# An antibody Fv against ferrous iron transport protein A

The target is ferrous iron transport protein A from Oscillospiraceae: MITTADRLAPGESGYIEKLLVSGARRSRLLDLGLTPGALLTAGVSSPFGDPVTVTVRGCTVGLRRSQAKSIRLAVRK

The starting heavy chain (HC) and light chain (LC) variable domains are: VH: DVQLQESGPSLVKPSQTLSLTCSVTGDTSELDDWSWIRKFPGNRLEYMGYVFNPDDISYNPSLKSRISITRDTSKNQYYLDLNSVTTEDTATYYCANGPGYYWGQGTLVTVSA VL: DIVLTQSPATLSVTPGNSVSLSCRASQSVEYALHWYQQKSHESPRLLIKYAELRASGIPSRFSGSGSGTDFTLSINSVETEDFGMYFCQQGAQEPYTFGGGTKLEIK

Backbone model:
Amino acid sequence: MITTADRLAPGESGYIEKLLVSGARRSRLLDLGLTPGALLTAGVSSPFGDPVTVTVRGCTVGLRRSQAKSIRLAVRK
Amino acid sequence: DVQLQESGPSLVKPSQTLSLTCSVTGDTSELDDWSWIRKFPGNRLEYMGYVFNPDDISYNPSLKSRISITRDTSKNQYYLDLNSVTTEDTATYYCANGPGYYWGQGTLVTVSA
Amino acid sequence: DIVLTQSPATLSVTPGNSVSLSCRASQSVEYALHWYQQKSHESPRLLIKYAELRASGIPSRFSGSGSGTDFTLSINSVETEDFGMYFCQQGAQEPYTFGGGTKLEIK
Repeated sequence: MITTADRLAPGESGYIEKLLVSGARRSRLLDLGLTPGALLTAGVSSPFGDPVTVTVRGCTVGLRRSQAKSIRLAVRK
Repeated sequence: DVQLQESGPSLVKPSQTLSLTCSVTGDTSELDDWSWIRKFPGNRLEYMGYVFNPDDISYNPSLKSRISITRDTSKNQYYLDLNSVTTEDTATYYCANGPGYYWGQGTLVTVSA
Repeated sequence: DIVLTQSPATLSVTPGNSVSLSCRASQSVEYALHWYQQKSHESPRLLIKYAELRASGIPSRFSGSGSGTDFTLSINSVETEDFGMYFCQQGAQEPYTFGGGTKLEIK
């Protein structure tokens, strides 16, 4: 199942499949450790989902909703 | 479901351009990556490149000077051009959706004088 | 480029027995390792994505495991329809690459 990081419920995980941005926006996500093939877990966050919190390789990062929408995932069932 | 179909010539002469079309039918609403992959004699697979919506295109560096991948979204068609072919480009060519959820049937292209 | 080494090159098995196929990457691909089956005269078919996720319609006798550099495709109780070629592919680093394949054949 494929979705984006902003659509995960708290505690759900997915494998990062693709970053849907290029240039500096892409580089910023890569610098945060959001790389293809990594396992991303949605954190406990506000019901409104902004910021979106995610954990990758044990590090928790707050993302703007627009950033989270740019991270395509293969969702674990 | 989604179906992919490759079309184009089965025989191309050396130094010419190999041109193939991938026609996609079915529900593509969740699909945005389209790639070309070829299989050489002897079962070696090579990822050639892809087009990602809306404007992201990536080529295997080994082919970068010779390859072009384009699309016509109104027709749901994706195109491969490979310039200056040699007999070493003889292979079965596949189009595929993005991490490989769907593959075309493949088309054998022979490069021969 | 990331090199994927598949072993064994050929695996002979009597139907009903179980087998494991190996794929090793020259550097970590984390979980971005996919498995395909290709039978004679057919297109490749996705079996497993992201090391462990079974693709839609794939029988439960197929399973995948591993992360980083070492990956395994397991087939429990091999059926006659399972004979053919099996390829791994990494999607972590462009250019994406495939392993050389394992041929699963009847013993």

The site covers target strand residues Tyr15 to Lys18, Gly37 to Leu39, Arg72, Ala74 and Val75, plus loop residues including Leu20, Arg57 and Arg76. Antibody residues are marked HC or LC and numbered sequentially along each chain; unmarked residues belong to the target.

All structures and binding effects described here come from computer prediction, not from experiment. Each mutant is compared with the parent, the best design up to that point.

## The rim of the interface

The first mutant has glutamine in place of HC Glu30, which grazes Arg72, and tyrosine in place of LC Leu53, which rests on Tyr15 and Ala74. The pair is computed to be strongly unfavorable. No reliable binding pose emerges, and this mutant alone cannot show which change is responsible.

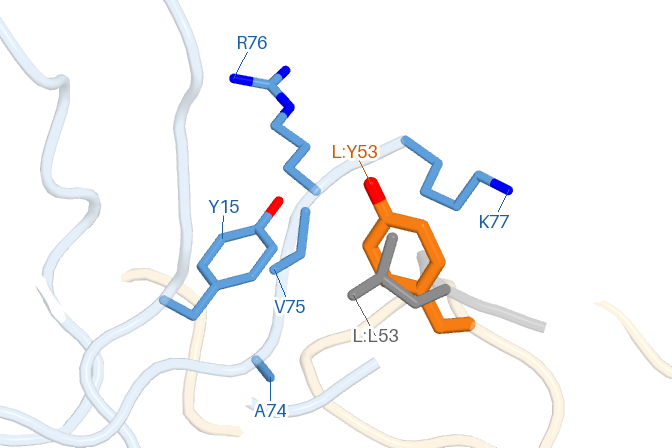
Tyrosine (orange) in place of LC Leu53 (gray), with target residues in blue, including Tyr15, Ala74 and Arg76. Each close-up shows one of several predicted models, with close polar atoms joined by dashes; the description keeps to bonds found in a majority of the models.

Next comes leucine in place of LC Val29, a CDR1 residue that only brushes Gly37. This is predicted to be tolerated, with essentially no effect. Leucine makes the same faint contact, so its extra carbon seems to find nothing useful.

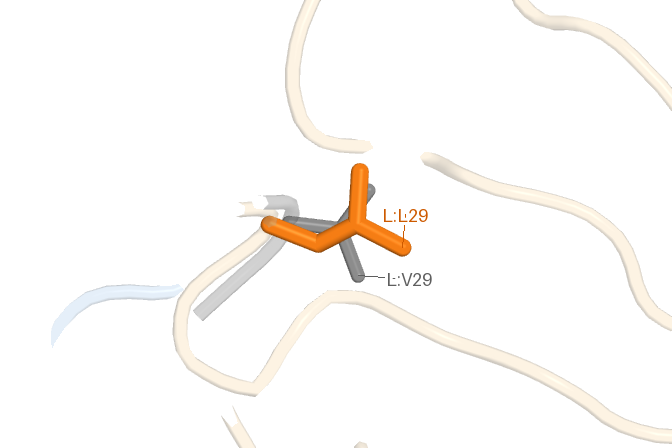
Leucine in place of LC Val29, with no target residue near enough to draw.

HC Leu31, in CDR1, has no consistent target contact. Asparagine in its place is predicted to strengthen binding, and this mutant becomes the parent. HC Asn31 lies against Leu20 and forms a backbone hydrogen bond to Arg72, while HC Asp56 gains a salt bridge with Lys18. The smaller, polar residue may let the HC loops settle more closely onto the target.

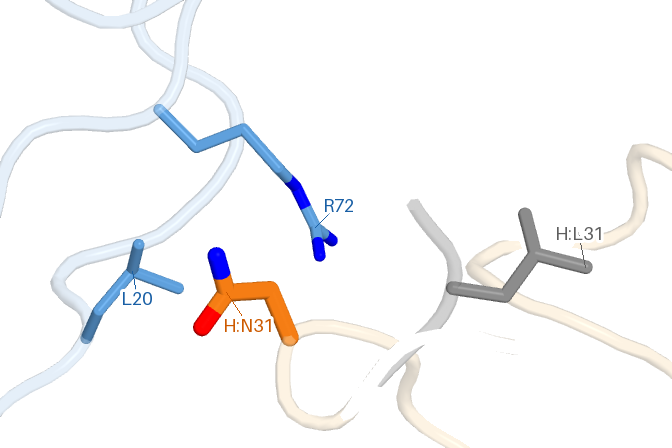
Asparagine in place of HC Leu31 near Leu20 and Arg72, with the old binder overlaid on the new pose.

Glutamate in place of LC Gly91, a CDR3 residue just reaching Pro36, is computed to be highly unfavorable. The glutamate finds no steady partner, and the contacts of HC Asp56 with Lys18 and HC Tyr101 with Glu17 disappear. A long, charged side chain here may shift how the whole Fv sits.

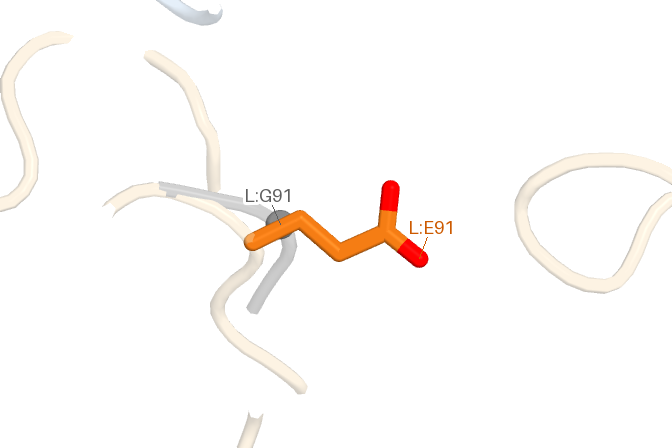
Glutamate in place of LC Gly91, with no target residue within drawing range.

## LC CDR2 and the surface around Tyr15

One mutant combines leucine in place of HC Asp55, which skims Ser22, with lysine in place of LC Tyr50, which lies across Tyr15, Glu17 and Ala74. Together they are predicted to weaken binding severely, leaving no dependable pose. Lysine might seem a match for Glu17, but it lacks the ring's broad packing surface. The HC change could also contribute.

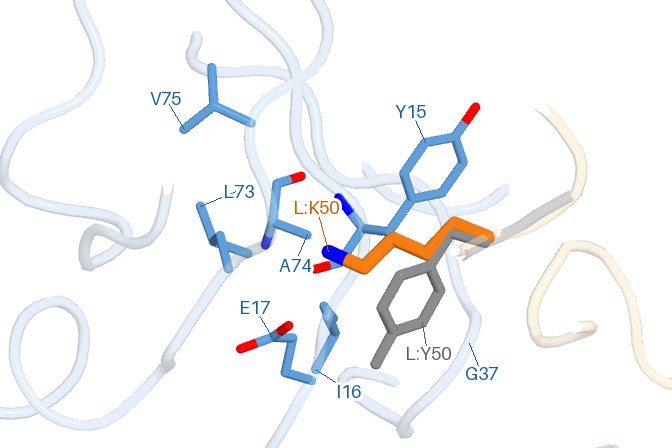
Lysine in place of LC Tyr50 near Tyr15, Glu17 and Ala74, with the mutant overlaid on the parent's pose.

Phenylalanine in place of LC Leu53 revisits the contact with Tyr15 and Ala74. It is predicted to be very damaging, and the model cannot place the antibody with confidence. Both aromatic replacements accompany a loss of pose, suggesting that this spot suits a compact, branched side chain better than a rigid ring.

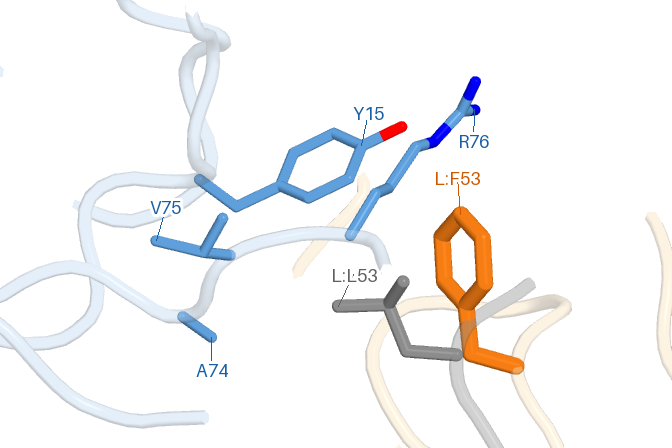
Phenylalanine in place of LC Leu53 beside Tyr15, Ala74 and Arg76.

With tryptophan in place of LC Tyr50, a larger ring faces Tyr15, Glu17 and Ala74. The change is computed to be strongly unfavorable. Tryptophan keeps those contacts and adds Ile16 and Gly37, but HC Asn31 loses its hydrogen bond to Arg72. The bulk may displace the HC: touching more residues does not guarantee a better fit.

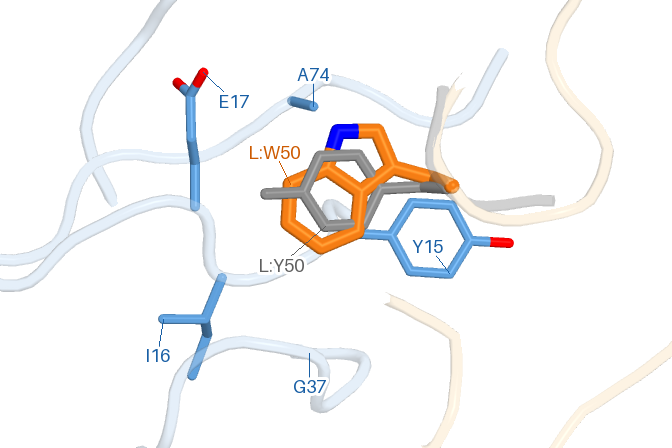
Tryptophan in place of LC Tyr50 among Tyr15, Ile16, Glu17, Gly37 and Ala74.

## The loops around Glu17 and Lys18

In the parent, HC Asp33 of CDR1 touches Lys18 and forms a salt bridge with Arg72. Tryptophan in its place is predicted to be advantageous and is carried forward. The indole lies against Glu17 and Lys18, and HC Tyr50 now meets Lys18 too. Long charged side chains have hydrocarbon stems that aromatic rings can cover. That packing apparently outweighs losing both the salt bridge and the HC Asn31 hydrogen bond to Arg72.

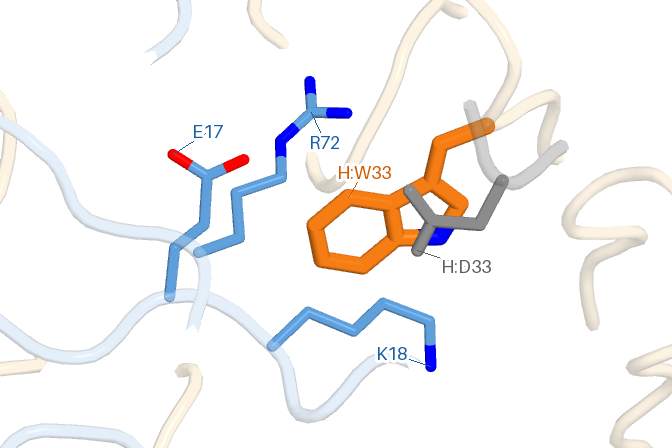
Tryptophan in place of HC Asp33 beside Glu17, Lys18 and Arg72.

Glycine in place of HC Tyr101 removes a CDR3 side chain that packs against Glu17 and hydrogen-bonds to it. This is predicted to weaken binding. Glycine makes no lasting contact, and HC Tyr50 slips away from Lys18, so the ring probably both grips Glu17 and steadies nearby packing.

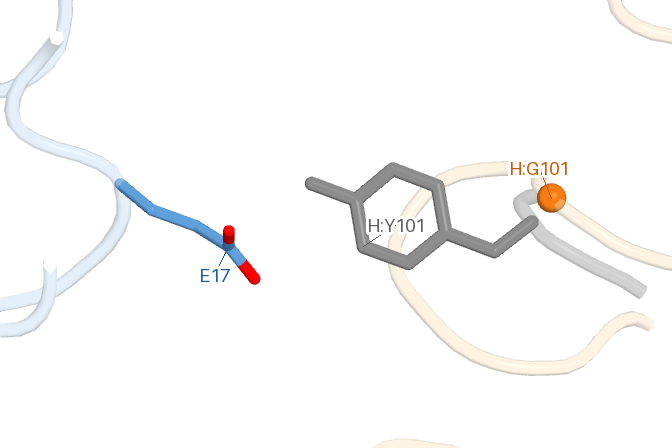
Glycine in place of HC Tyr101 next to Glu17.

Another mutant has proline in place of HC Glu30, which now rests on Ile2, and alanine in place of LC Gly91, still grazing Pro36. The combination is computed to be favorable and becomes the parent. HC Pro30 only brushes Glu17 and Arg72, and LC Ala91 remains at the edge of Pro36, so contacts do not explain the gain. Either change might stiffen its loop, but neither is tested alone.

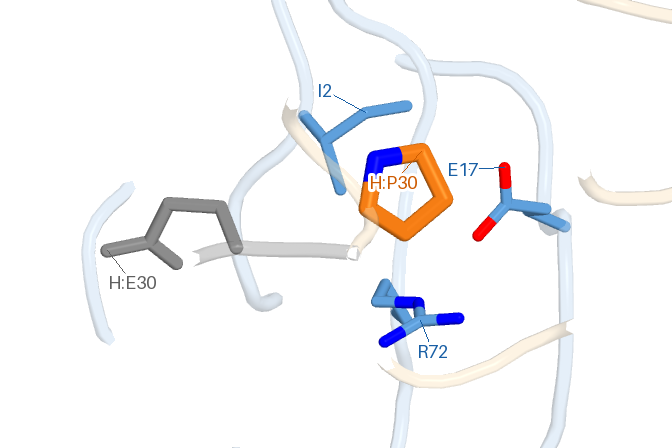
Proline in place of HC Glu30 near Ile2, Glu17 and Arg72, with the old binder overlaid on the new pose.

## HC CDR2 and the LC side of the site

Tyrosine in place of HC Phe52, which contacts Lys18, Leu20 and Arg72, is paired with lysine in place of LC Glu30, which hydrogen-bonds to Thr35, touches Ala38 and forms a salt bridge with Arg57. The mutant is predicted to be severely damaging. HC Tyr52 keeps the packing and adds a hydrogen bond to Arg72. LC Lys30 touches Gly37 and Ala38 but brings positive charge close to Arg57. Repulsion is the likelier cause, although the changes are not separated.

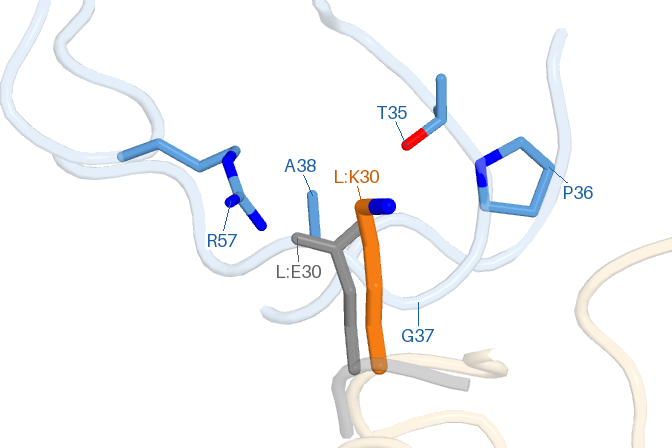
Lysine in place of LC Glu30 near Thr35, Ala38 and Arg57.

HC Tyr50 packs and hydrogen-bonds with Lys18, while LC Tyr50 covers Tyr15, Glu17 and Ala74. A mutant with valine in place of the former and glutamate in place of the latter is predicted to weaken binding sharply. It yields no trustworthy pose. Two packing rings are gone and a negative charge is introduced near Glu17, any of which could matter.

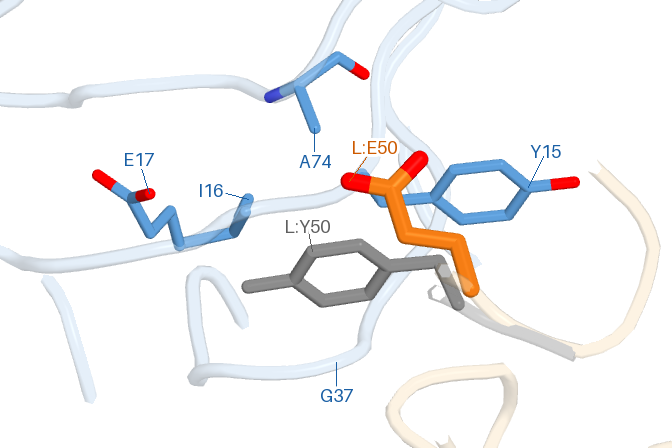
Glutamate in place of LC Tyr50 near Tyr15, Glu17 and Ala74, with the mutant overlaid on the parent's pose.

Tryptophan in place of HC Asp56, a salt-bridge partner of Lys18, is computed to be highly unfavorable. The complex no longer has a well-defined arrangement. With rings already along its stem, Lys18 probably needs a countercharge at its tip more than further bulk.

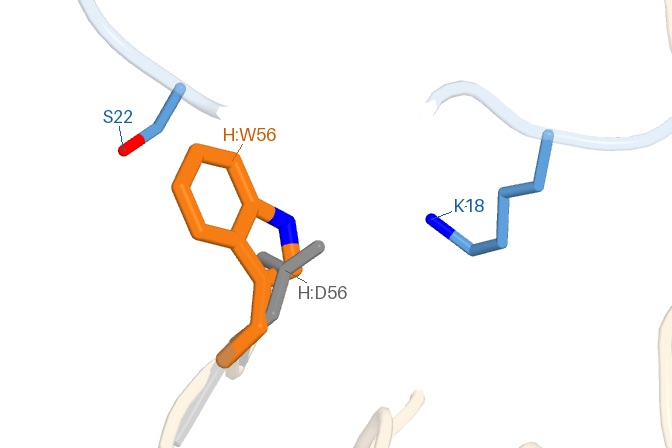
Tryptophan in place of HC Asp56 near Lys18 and Ser22, with the mutant overlaid on the parent's pose.

## CDR1 of each chain

The next mutant has glutamine in place of HC Ser29, which makes no steady contact, and histidine in place of LC Tyr31, which packs against Tyr15 and Leu39 and shares a backbone hydrogen bond with Gly37. The pair is predicted to be tolerated, with little net difference, and the parent stays.

HC Gln29 grazes Ile2. LC His31 gives up Leu39 but keeps the other contacts and adds a hydrogen bond to the Gly37 backbone. HC Asn31 regains Leu20 and Arg72, and HC Trp33 reaches Arg72, while HC Tyr50 leaves Lys18 and HC Phe52 leaves Arg72. The gains and losses seem to cancel.

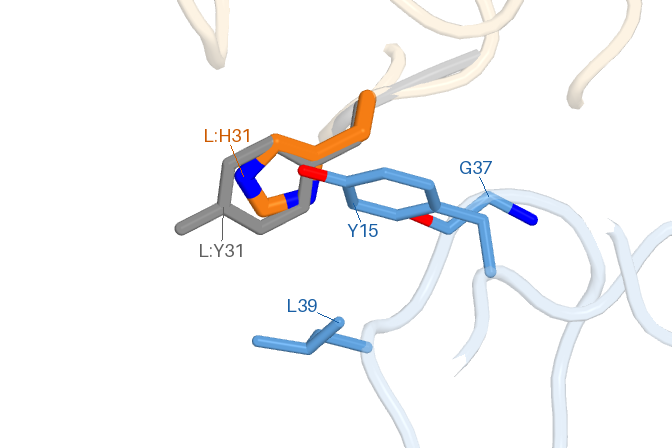
Histidine in place of LC Tyr31 beside Tyr15, Gly37 and Leu39.

Proline in place of HC Asp32, which forms a salt bridge with Arg72, is predicted to be very damaging. No convincing pose remains. Proline removes the charge and constrains the backbone beside HC Trp33, and either effect could be responsible.

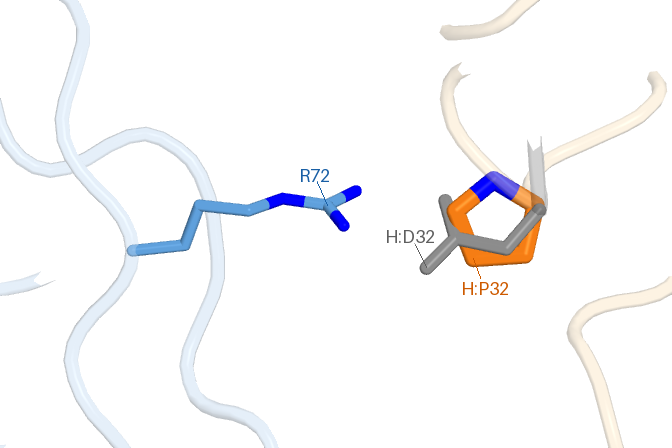
Proline in place of HC Asp32 near Arg72, with the mutant overlaid on the parent's pose.

Tryptophan in place of LC Tyr31 enlarges the residue that meets Tyr15, Gly37 and Leu39. This is computed to be strongly unfavorable, and the predicted pose becomes uncertain. Since histidine is accommodated in the earlier double mutant, the likely problem is size: a fused ring may keep the backbone from reaching Gly37.

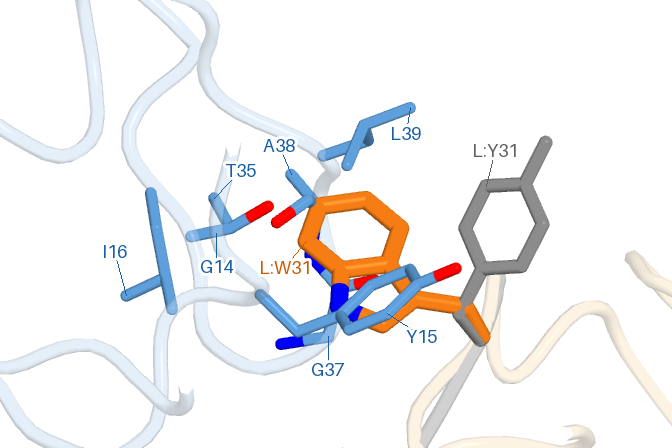
Tryptophan in place of LC Tyr31 near Tyr15, Gly37 and Leu39, with the mutant overlaid on the parent's pose.

## The interface as a whole

The best design carries HC Pro30, HC Asn31, HC Trp33 and LC Ala91. It is predicted to bind far better than the starting Fv, with a confidently modelled interface.

Its sequences are: VH: DVQLQESGPSLVKPSQTLSLTCSVTGDTSPNDWWSWIRKFPGNRLEYMGYVFNPDDISYNPSLKSRISITRDTSKNQYYLDLNSVTTEDTATYYCANGPGYYWGQGTLVTVSA VL: DIVLTQSPATLSVTPGNSVSLSCRASQSVEYALHWYQQKSHESPRLLIKYAELRASGIPSRFSGSGSGTDFTLSINSVETEDFGMYFCQQAAQEPYTFGGGTKLEIK

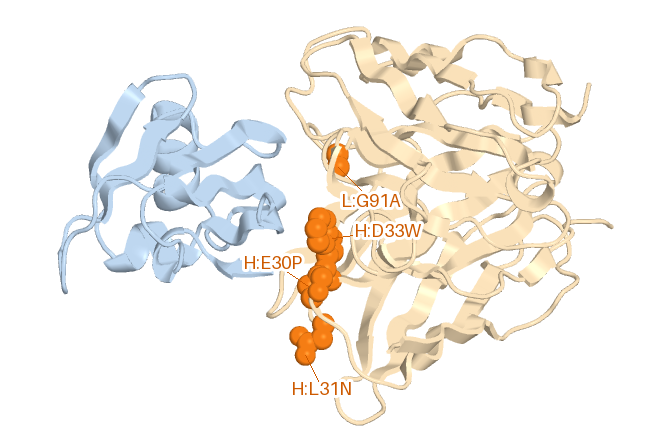
The final complex, with the target in pale blue, the binder in pale orange and the changed side chains as orange spheres.

The predictions favor aromatic cover for Glu17, Lys18 and Leu20, shared among HC Trp33, HC Tyr50, HC Phe52 and HC Tyr101, with the tyrosines also supplying hydrogen bonds. Around Tyr15 they favor closely sized side chains: tyrosine at LC 50, leucine at LC 53, and a single ring at LC 31, whose backbone bonds to Gly37.

Acidic residues meet the target's positive charges: HC Asp32 with Arg72, HC Asp56 with Lys18, LC Glu30 with Arg57, and the untested LC Glu52 with Arg76. The models favor keeping these pairs and keeping LC 91 small. They argue against extra bulk around Tyr15, stripping the ring from HC 101 and, less certainly, placing positive charge beside Arg57.